The target is human Mucin-6 (MUC6), with this sequence: GHCSLEGGSFVTTFDARPYRFHGTCTYILLQSPQLPEDGALMAVYDKSGVSHSETSLVAVVYLSRQDKIVISQDEVVTNNGEAKWLPYKTRNITVFRQTSTHLQMATSFGLELVVQLRPIFQAYVTVGPQFRGQTRGLCGNFNGDTTDDFTTSMGIAEGTASLFVDSWRAGNCPAALERETDPCS

The starting design is a 112-residue minibinder: DIREEVKKLLEEARKLIEEAKKAGDLEAVRLLFEAVWTLILALKTGDPEKISEALLKVSEALIEAAEKLGDPEAVEKLLEAQELLRKALEENNPELIKEAIKLIKEAAELLG

Co-folded model of the target and the binder:
Amino acid sequence: GHCSLEGGSFVTTFDARPYRFHGTCTYILLQSPQLPEDGALMAVYDKSGVSHSETSLVAVVYLSRQDKIVISQDEVVTNNGEAKWLPYKTRNITVFRQTSTHLQMATSFGLELVVQLRPIFQAYVTVGPQFRGQTRGLCGNFNGDTTDDFTTSMGIAEGTASLFVDSWRAGNCPAALERETDPCS
Amino acid sequence: DIREEVKKLLEEARKLIEEAKKAGDLEAVRLLFEAVWTLILALKTGDPEKISEALLKVSEALIEAAEKLGDPEAVEKLLEAQELLRKALEENNPELIKEAIKLIKEAAELLG
């Protein structure tokens, strides 16, 4: 399964459903029982500095009970707040420079992350077949059906990307007026 | 009846997720999202065993939050809820599940 986070806040889910959103927050990309130590992959978006409606990916975070690995657009990789020299290896995770413009996080549990640092900060998430039907977050549920990829964190399938993306916010974000849009509106 | 009590607990958990986001507590948010999802899936099955297992997971997430806040009353309620859930699983007794949910809701209210 492949999920991509490309310029202009474009996302393509594991089921190949494309969408775009405008947000400045940390979001859950992927949680699954296949990720050890209650792991989650998260994406951080911020304003691109041109227009307040334009946002772009600025970091990717893998968080578990053991690790908090951050790969940010400033090209620094940290784990639990400490900068790490590449290649960096834990028991189950290796982070290395694939090319002058790309970093890769490879794992023993079927998750692979490739981060393009330049010219635009982008991320590509690959999961093995064991993840099928067992994912949730911005990358969707990987069940072969695009109609329910917009399932919110409370288990409700939505027809619009904005309500779905909003439900997966995991950080303290400036209120985007809330729209209040969430099922109450 | 258990279904309605679980739905009330999910609303309390949603409030705690919002508080964790405001506090910048990414660990709490991660664990609560996982626990809430597990409970939602269990509720769809209607299986008391799966609901009990999911409630044990919710209790674990809340214990971690309660320990960070230094709230021993919330921790005690959550530990008691876990004992009731384990007993409910052994005895196949859904009334113990209702008692456990009440304790978990009370602990969540103390933390929010």

The site is mostly loops and strands, and the binder's second helix lies across it. Binder L26 and F33 cover a largely nonpolar patch that includes target I28, M42, L63, W168 and A170. Further along, binder W37 rests against target R136, while binder V36 and I40 meet target M154. The third helix supplies salt bridges to target D38 and R65.

All structures and effects on binding described here are computed rather than measured, so they may not hold in an experiment.

## Candidate 1: I40->F/L41->E

The calculation disfavors I40->F/L41->E relative to the starting design. F40 rests on target M154 as isoleucine did, and position 41 makes no lasting contact, but binder W37 loses target W168. The larger ring may disturb nearby packing, though the two mutations are not separated here.

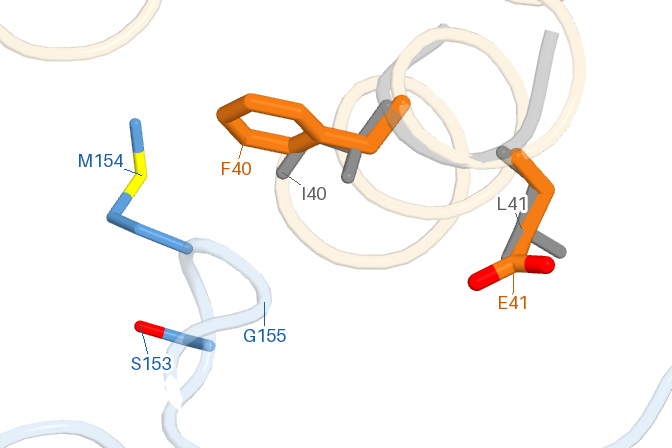
I40->F/L41->E near target S153, M154 and G155, with old side chains gray, new ones orange and target residues blue. Only one of the repeated predictions is pictured each time, with dashes for its possible hydrogen bonds; some don't hold up in repeat predictions, and the text doesn't count them.

## Candidate 2: L26->W/F33->D

L26->W/F33->D is strongly disfavored, and no reliable bound arrangement is predicted. Binder L26 had covered target M42, L63 and A170, and F33 had reached target I28 and W168, among others. Crowding one spot and placing a charge against nonpolar groups at the other could each explain the result.

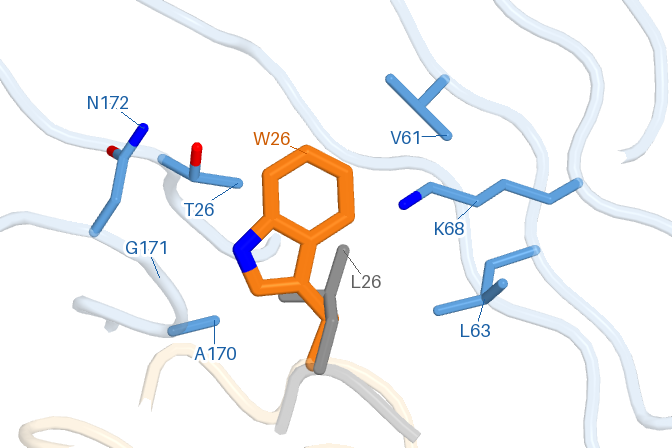
L26->W with target residues including T26, L63 and A170.

## Candidate 3: K22->R/L41->E

K22->R/L41->E is favored and becomes the current lead. Binder K22 only grazed target N172, whereas R22 hydrogen-bonds to it through its own backbone. E41 still has no steady partner, and binder W37 trades target T151, S153 and G155 for P33. Neither mutation can take sole credit, but the presence of E41 suggests that F40 was the liability in candidate 1.

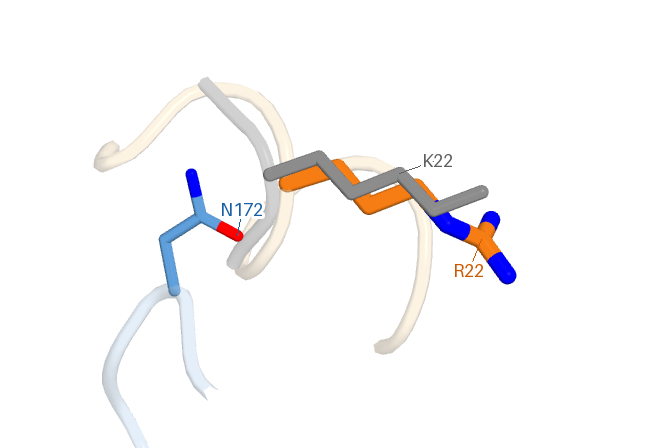
K22->R beside target N172.

## Candidate 4: F33->N/E34->Y

The calculation is indifferent to F33->N/E34->Y, so the current lead stays. Of the phenylalanine's partners, the smaller N33 keeps only target I28. Y34 removes a negative charge beside target D38 and spreads over target S32, P33 and D38. A gain at one position may offset a loss at the other.

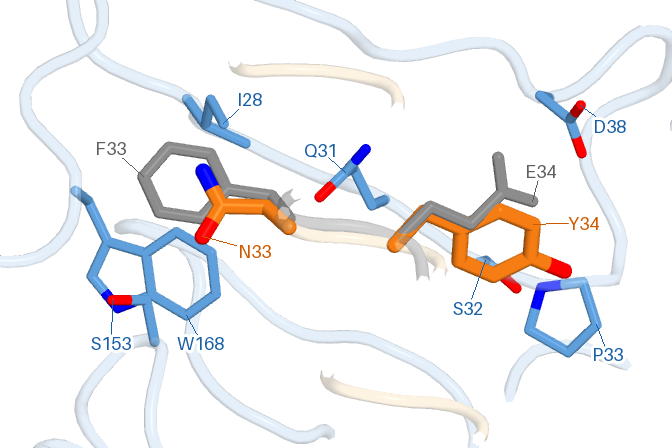
F33->N/E34->Y with target residues including I28, P33, D38 and W168.

## Candidate 5: W37->E/I40->Y

W37->E/I40->Y is heavily disfavored. Binder W37 had lain against target P33 and R136, and I40 against target M154 and G155; now the binder cannot be placed with confidence. Losing the broad indole ring is a plausible cause, and extra bulk at position 40 may add to it.

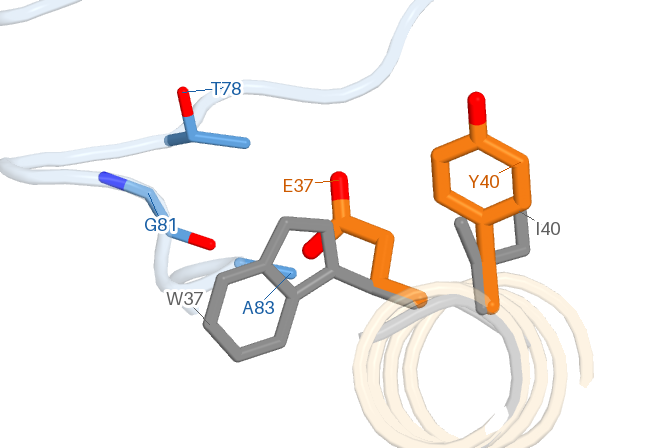
W37->E/I40->Y, with the old binder overlaid on the new pose, near target T78, G81 and A83.

## Candidate 6: R22->K/L62->F

The calculation favors R22->K/L62->F, making it the current lead, with E41 retained. The restored K22 gives up the hydrogen bond to target N172, so that bond seems dispensable. Position 62 has no steady target contact before or after, yet the salt bridge to target R65 passes from binder E64 to E60. F62 might adjust how the third helix sits, but the contacts offer no clear explanation.

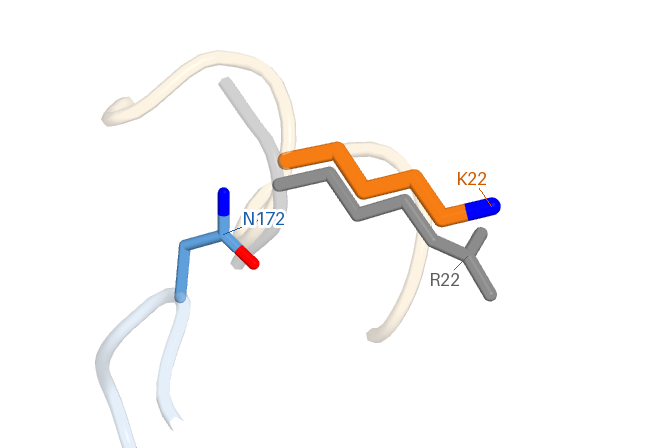
R22->K beside target N172.

## Candidate 7: E27->Q

E27->Q is neither favored nor disfavored, and is not kept. The glutamate only brushed target L63 and S64, while glutamine settles against the first and hydrogen-bonds to the backbone of the second. Other contacts come and go, with binder W37 losing target P33. An added hydrogen bond need not improve predicted binding.

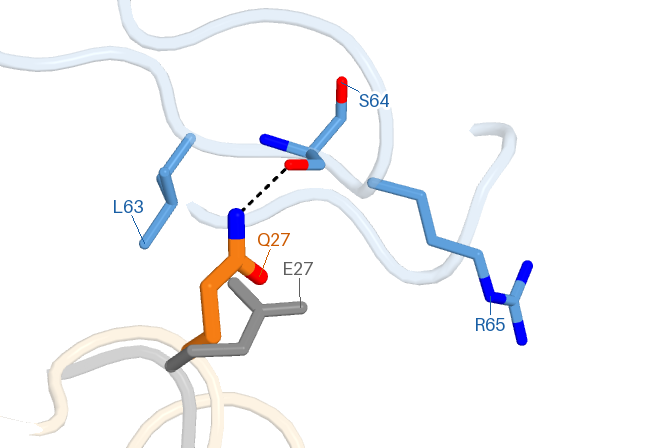
E27->Q near target L63, S64 and R65.

## Candidate 8: W37->D/E60->D

The calculation strongly disfavors W37->D/E60->D. Binder D37 forms a salt bridge with target R136 but lacks tryptophan's contact with target P33. Binder D60, one carbon shorter than glutamate, loses the bridge to target R65. The new ion pair apparently cannot repay these combined losses.

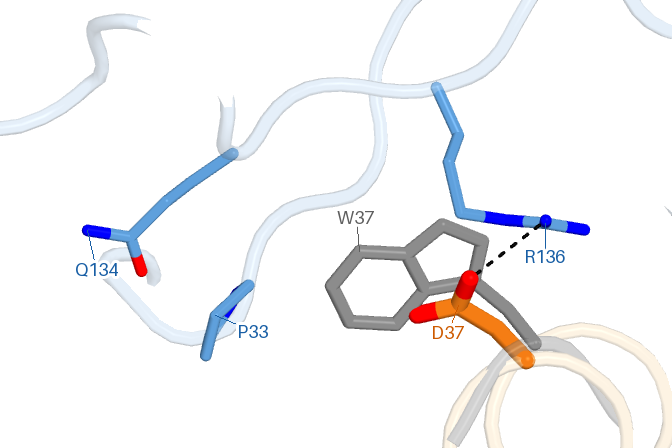
W37->D near target P33, Q134 and R136.

## Candidate 9: E34->Q/T38->M

With E34->Q/T38->M, the calculation shows no real preference, and the current lead stands. Binder Q34 replaces a like-charge pairing with a hydrogen bond to target D38, while position 38 stays without a steady partner. Binder W37 gains target Q31 and T135, but binder K21 and F33 both lose target A170, perhaps cancelling the benefit.

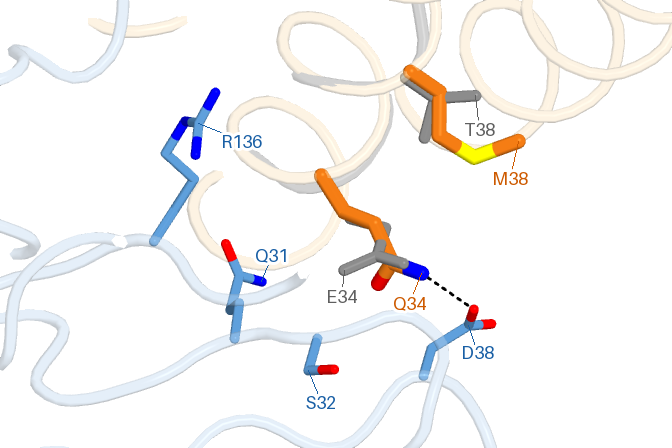
E34->Q/T38->M near target Q31, S32, D38 and R136.

## Candidate 10: E34->Q/V58->L

E34->Q/V58->L comes out level with the current lead and is set aside. Q34 again removes the charge near target D38, though it now only skims that region. Neither side chain at position 58 engages the target. Binder W37 gains the same partners as in candidate 9, and F33 again loses target A170. Relieving the repulsion seems insufficient by itself.

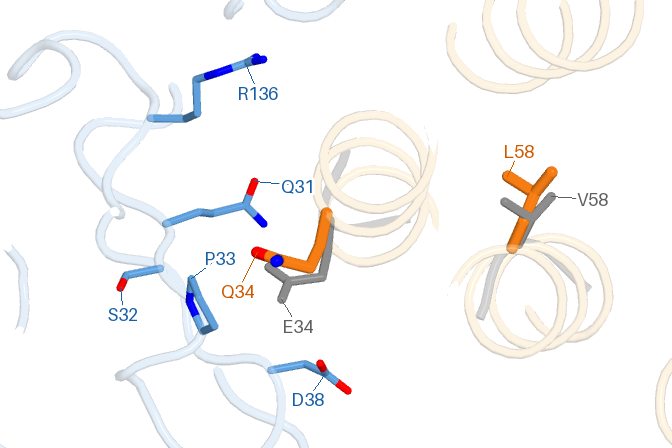
E34->Q/V58->L near target Q31, S32, P33, D38 and R136.

## Candidate 11: L10->I/E27->Q/E34->Q

L10->I/E27->Q/E34->Q is favored by the calculation, and all three mutations enter the current lead. I10, like the leucine before it, hardly reaches target M154. Q27 turns a glancing contact into packing against target L63 and a hydrogen bond to the backbone of target S64. Neutral Q34 rests on target D38, and binder W37 adds target Q31 and T135.

Neither glutamine brought a gain in earlier candidates. Small benefits may add up here, or I10 may contribute from within the binder.

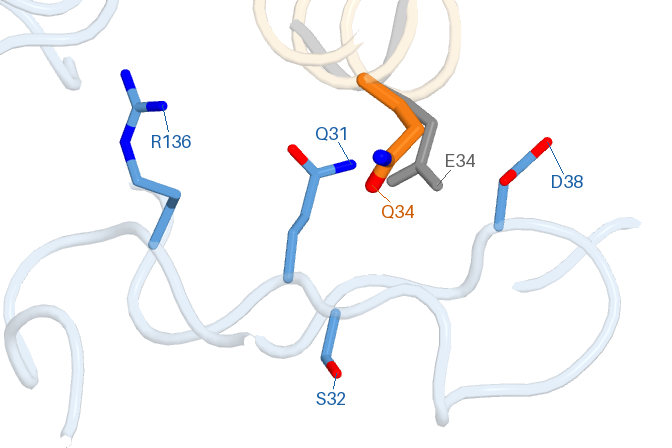
E34->Q near target Q31, S32, D38 and R136.

## Candidate 12: V36->F/V58->L/F62->L

V36->F/V58->L/F62->L is disfavored. F36 meets target M154 just as valine did, and positions 58 and 62 remain off the interface. Binder K21 and F33 gain contacts with target R169 and A170 respectively, but binder L26 loses target L63. The bulkier F36 may shift the helix, although the third-helix mutations could also matter.

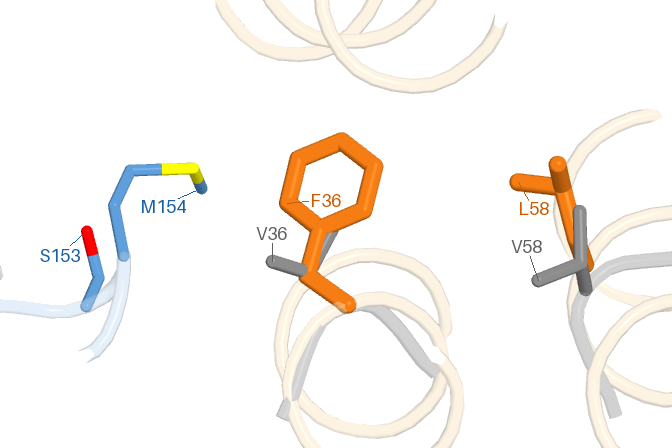
V36->F/V58->L, shown with target S153 and M154.

## Candidate 13: E18->L/V58->L/F62->L

The calculation disfavors E18->L/V58->L/F62->L. None of these positions holds a steady target contact before or after, and the interface is otherwise unchanged, so the contacts do not explain the result.

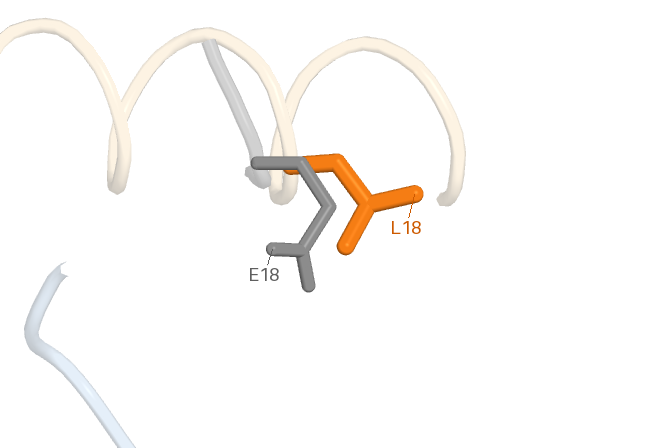
E18->L, with no target residue close enough to draw.

## Candidate 14: I17->V/V58->L/F62->L

I17->V/V58->L/F62->L makes little difference to the calculation and is not adopted. The mutated positions again lie off the interface. Binder K21 and F33 pick up target R169 and A170, while binder V36 loses target M154. Since V58->L/F62->L is tolerated here, F36 and L18 are the likelier liabilities in the previous two candidates, and F62 may not be essential.

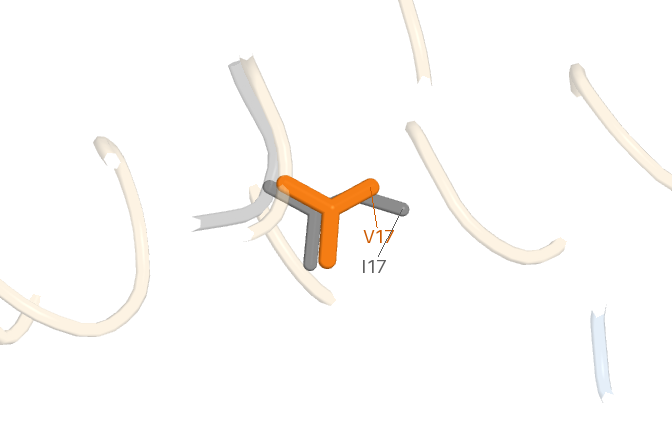
I17->V, with no target residue near enough to show.

## The design and its interface

The best design overall is candidate 11, which the calculation strongly favors over the start and whose interface is confidently predicted. It carries L10->I/E27->Q/E34->Q/L41->E/L62->F.

Its sequence is: DIREEVKKLIEEARKLIEEAKKAGDLQAVRLLFQAVWTLIEALKTGDPEKISEALLKVSEAFIEAAEKLGDPEAVEKLLEAQELLRKALEENNPELIKEAIKLIKEAAELLG

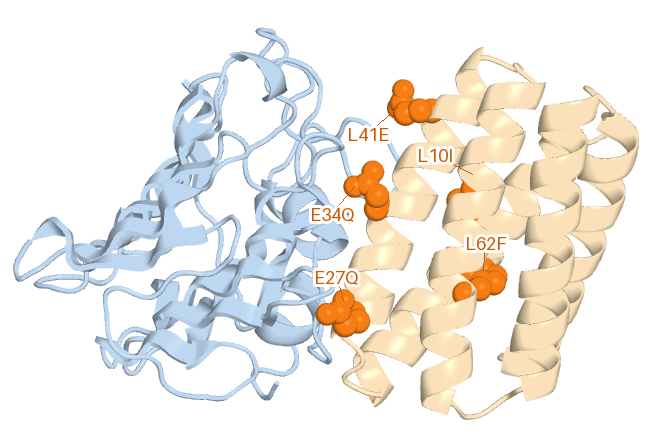
The final complex, with the target pale blue, the binder pale orange and side chains that differ from the start as orange spheres.

The predictions favor a binder whose second helix presents a largely hydrophobic face. L26 covers target M42, L63 and A170, F33 lies on target I28 and W168, and the large aromatic W37 spans the target loops around P33 and R136. Aliphatic V36 and I40 suit target M154.

Around this face, they favor polar partners. Binder K21 and R30 hydrogen-bond to the target backbone, and binder K57 and E60 pair with target D38 and R65. Neutral glutamines at binder positions 27 and 34 are favored when introduced together with I10.

The predictions argue most strongly against combinations that put an acid at binder position 33 or 37, although neutral N33 is tolerated beside Y34. They also disfavor candidates with aromatic rings at binder positions 26, 36 or 40. Each of these mutations came with others, so their individual costs remain inferences.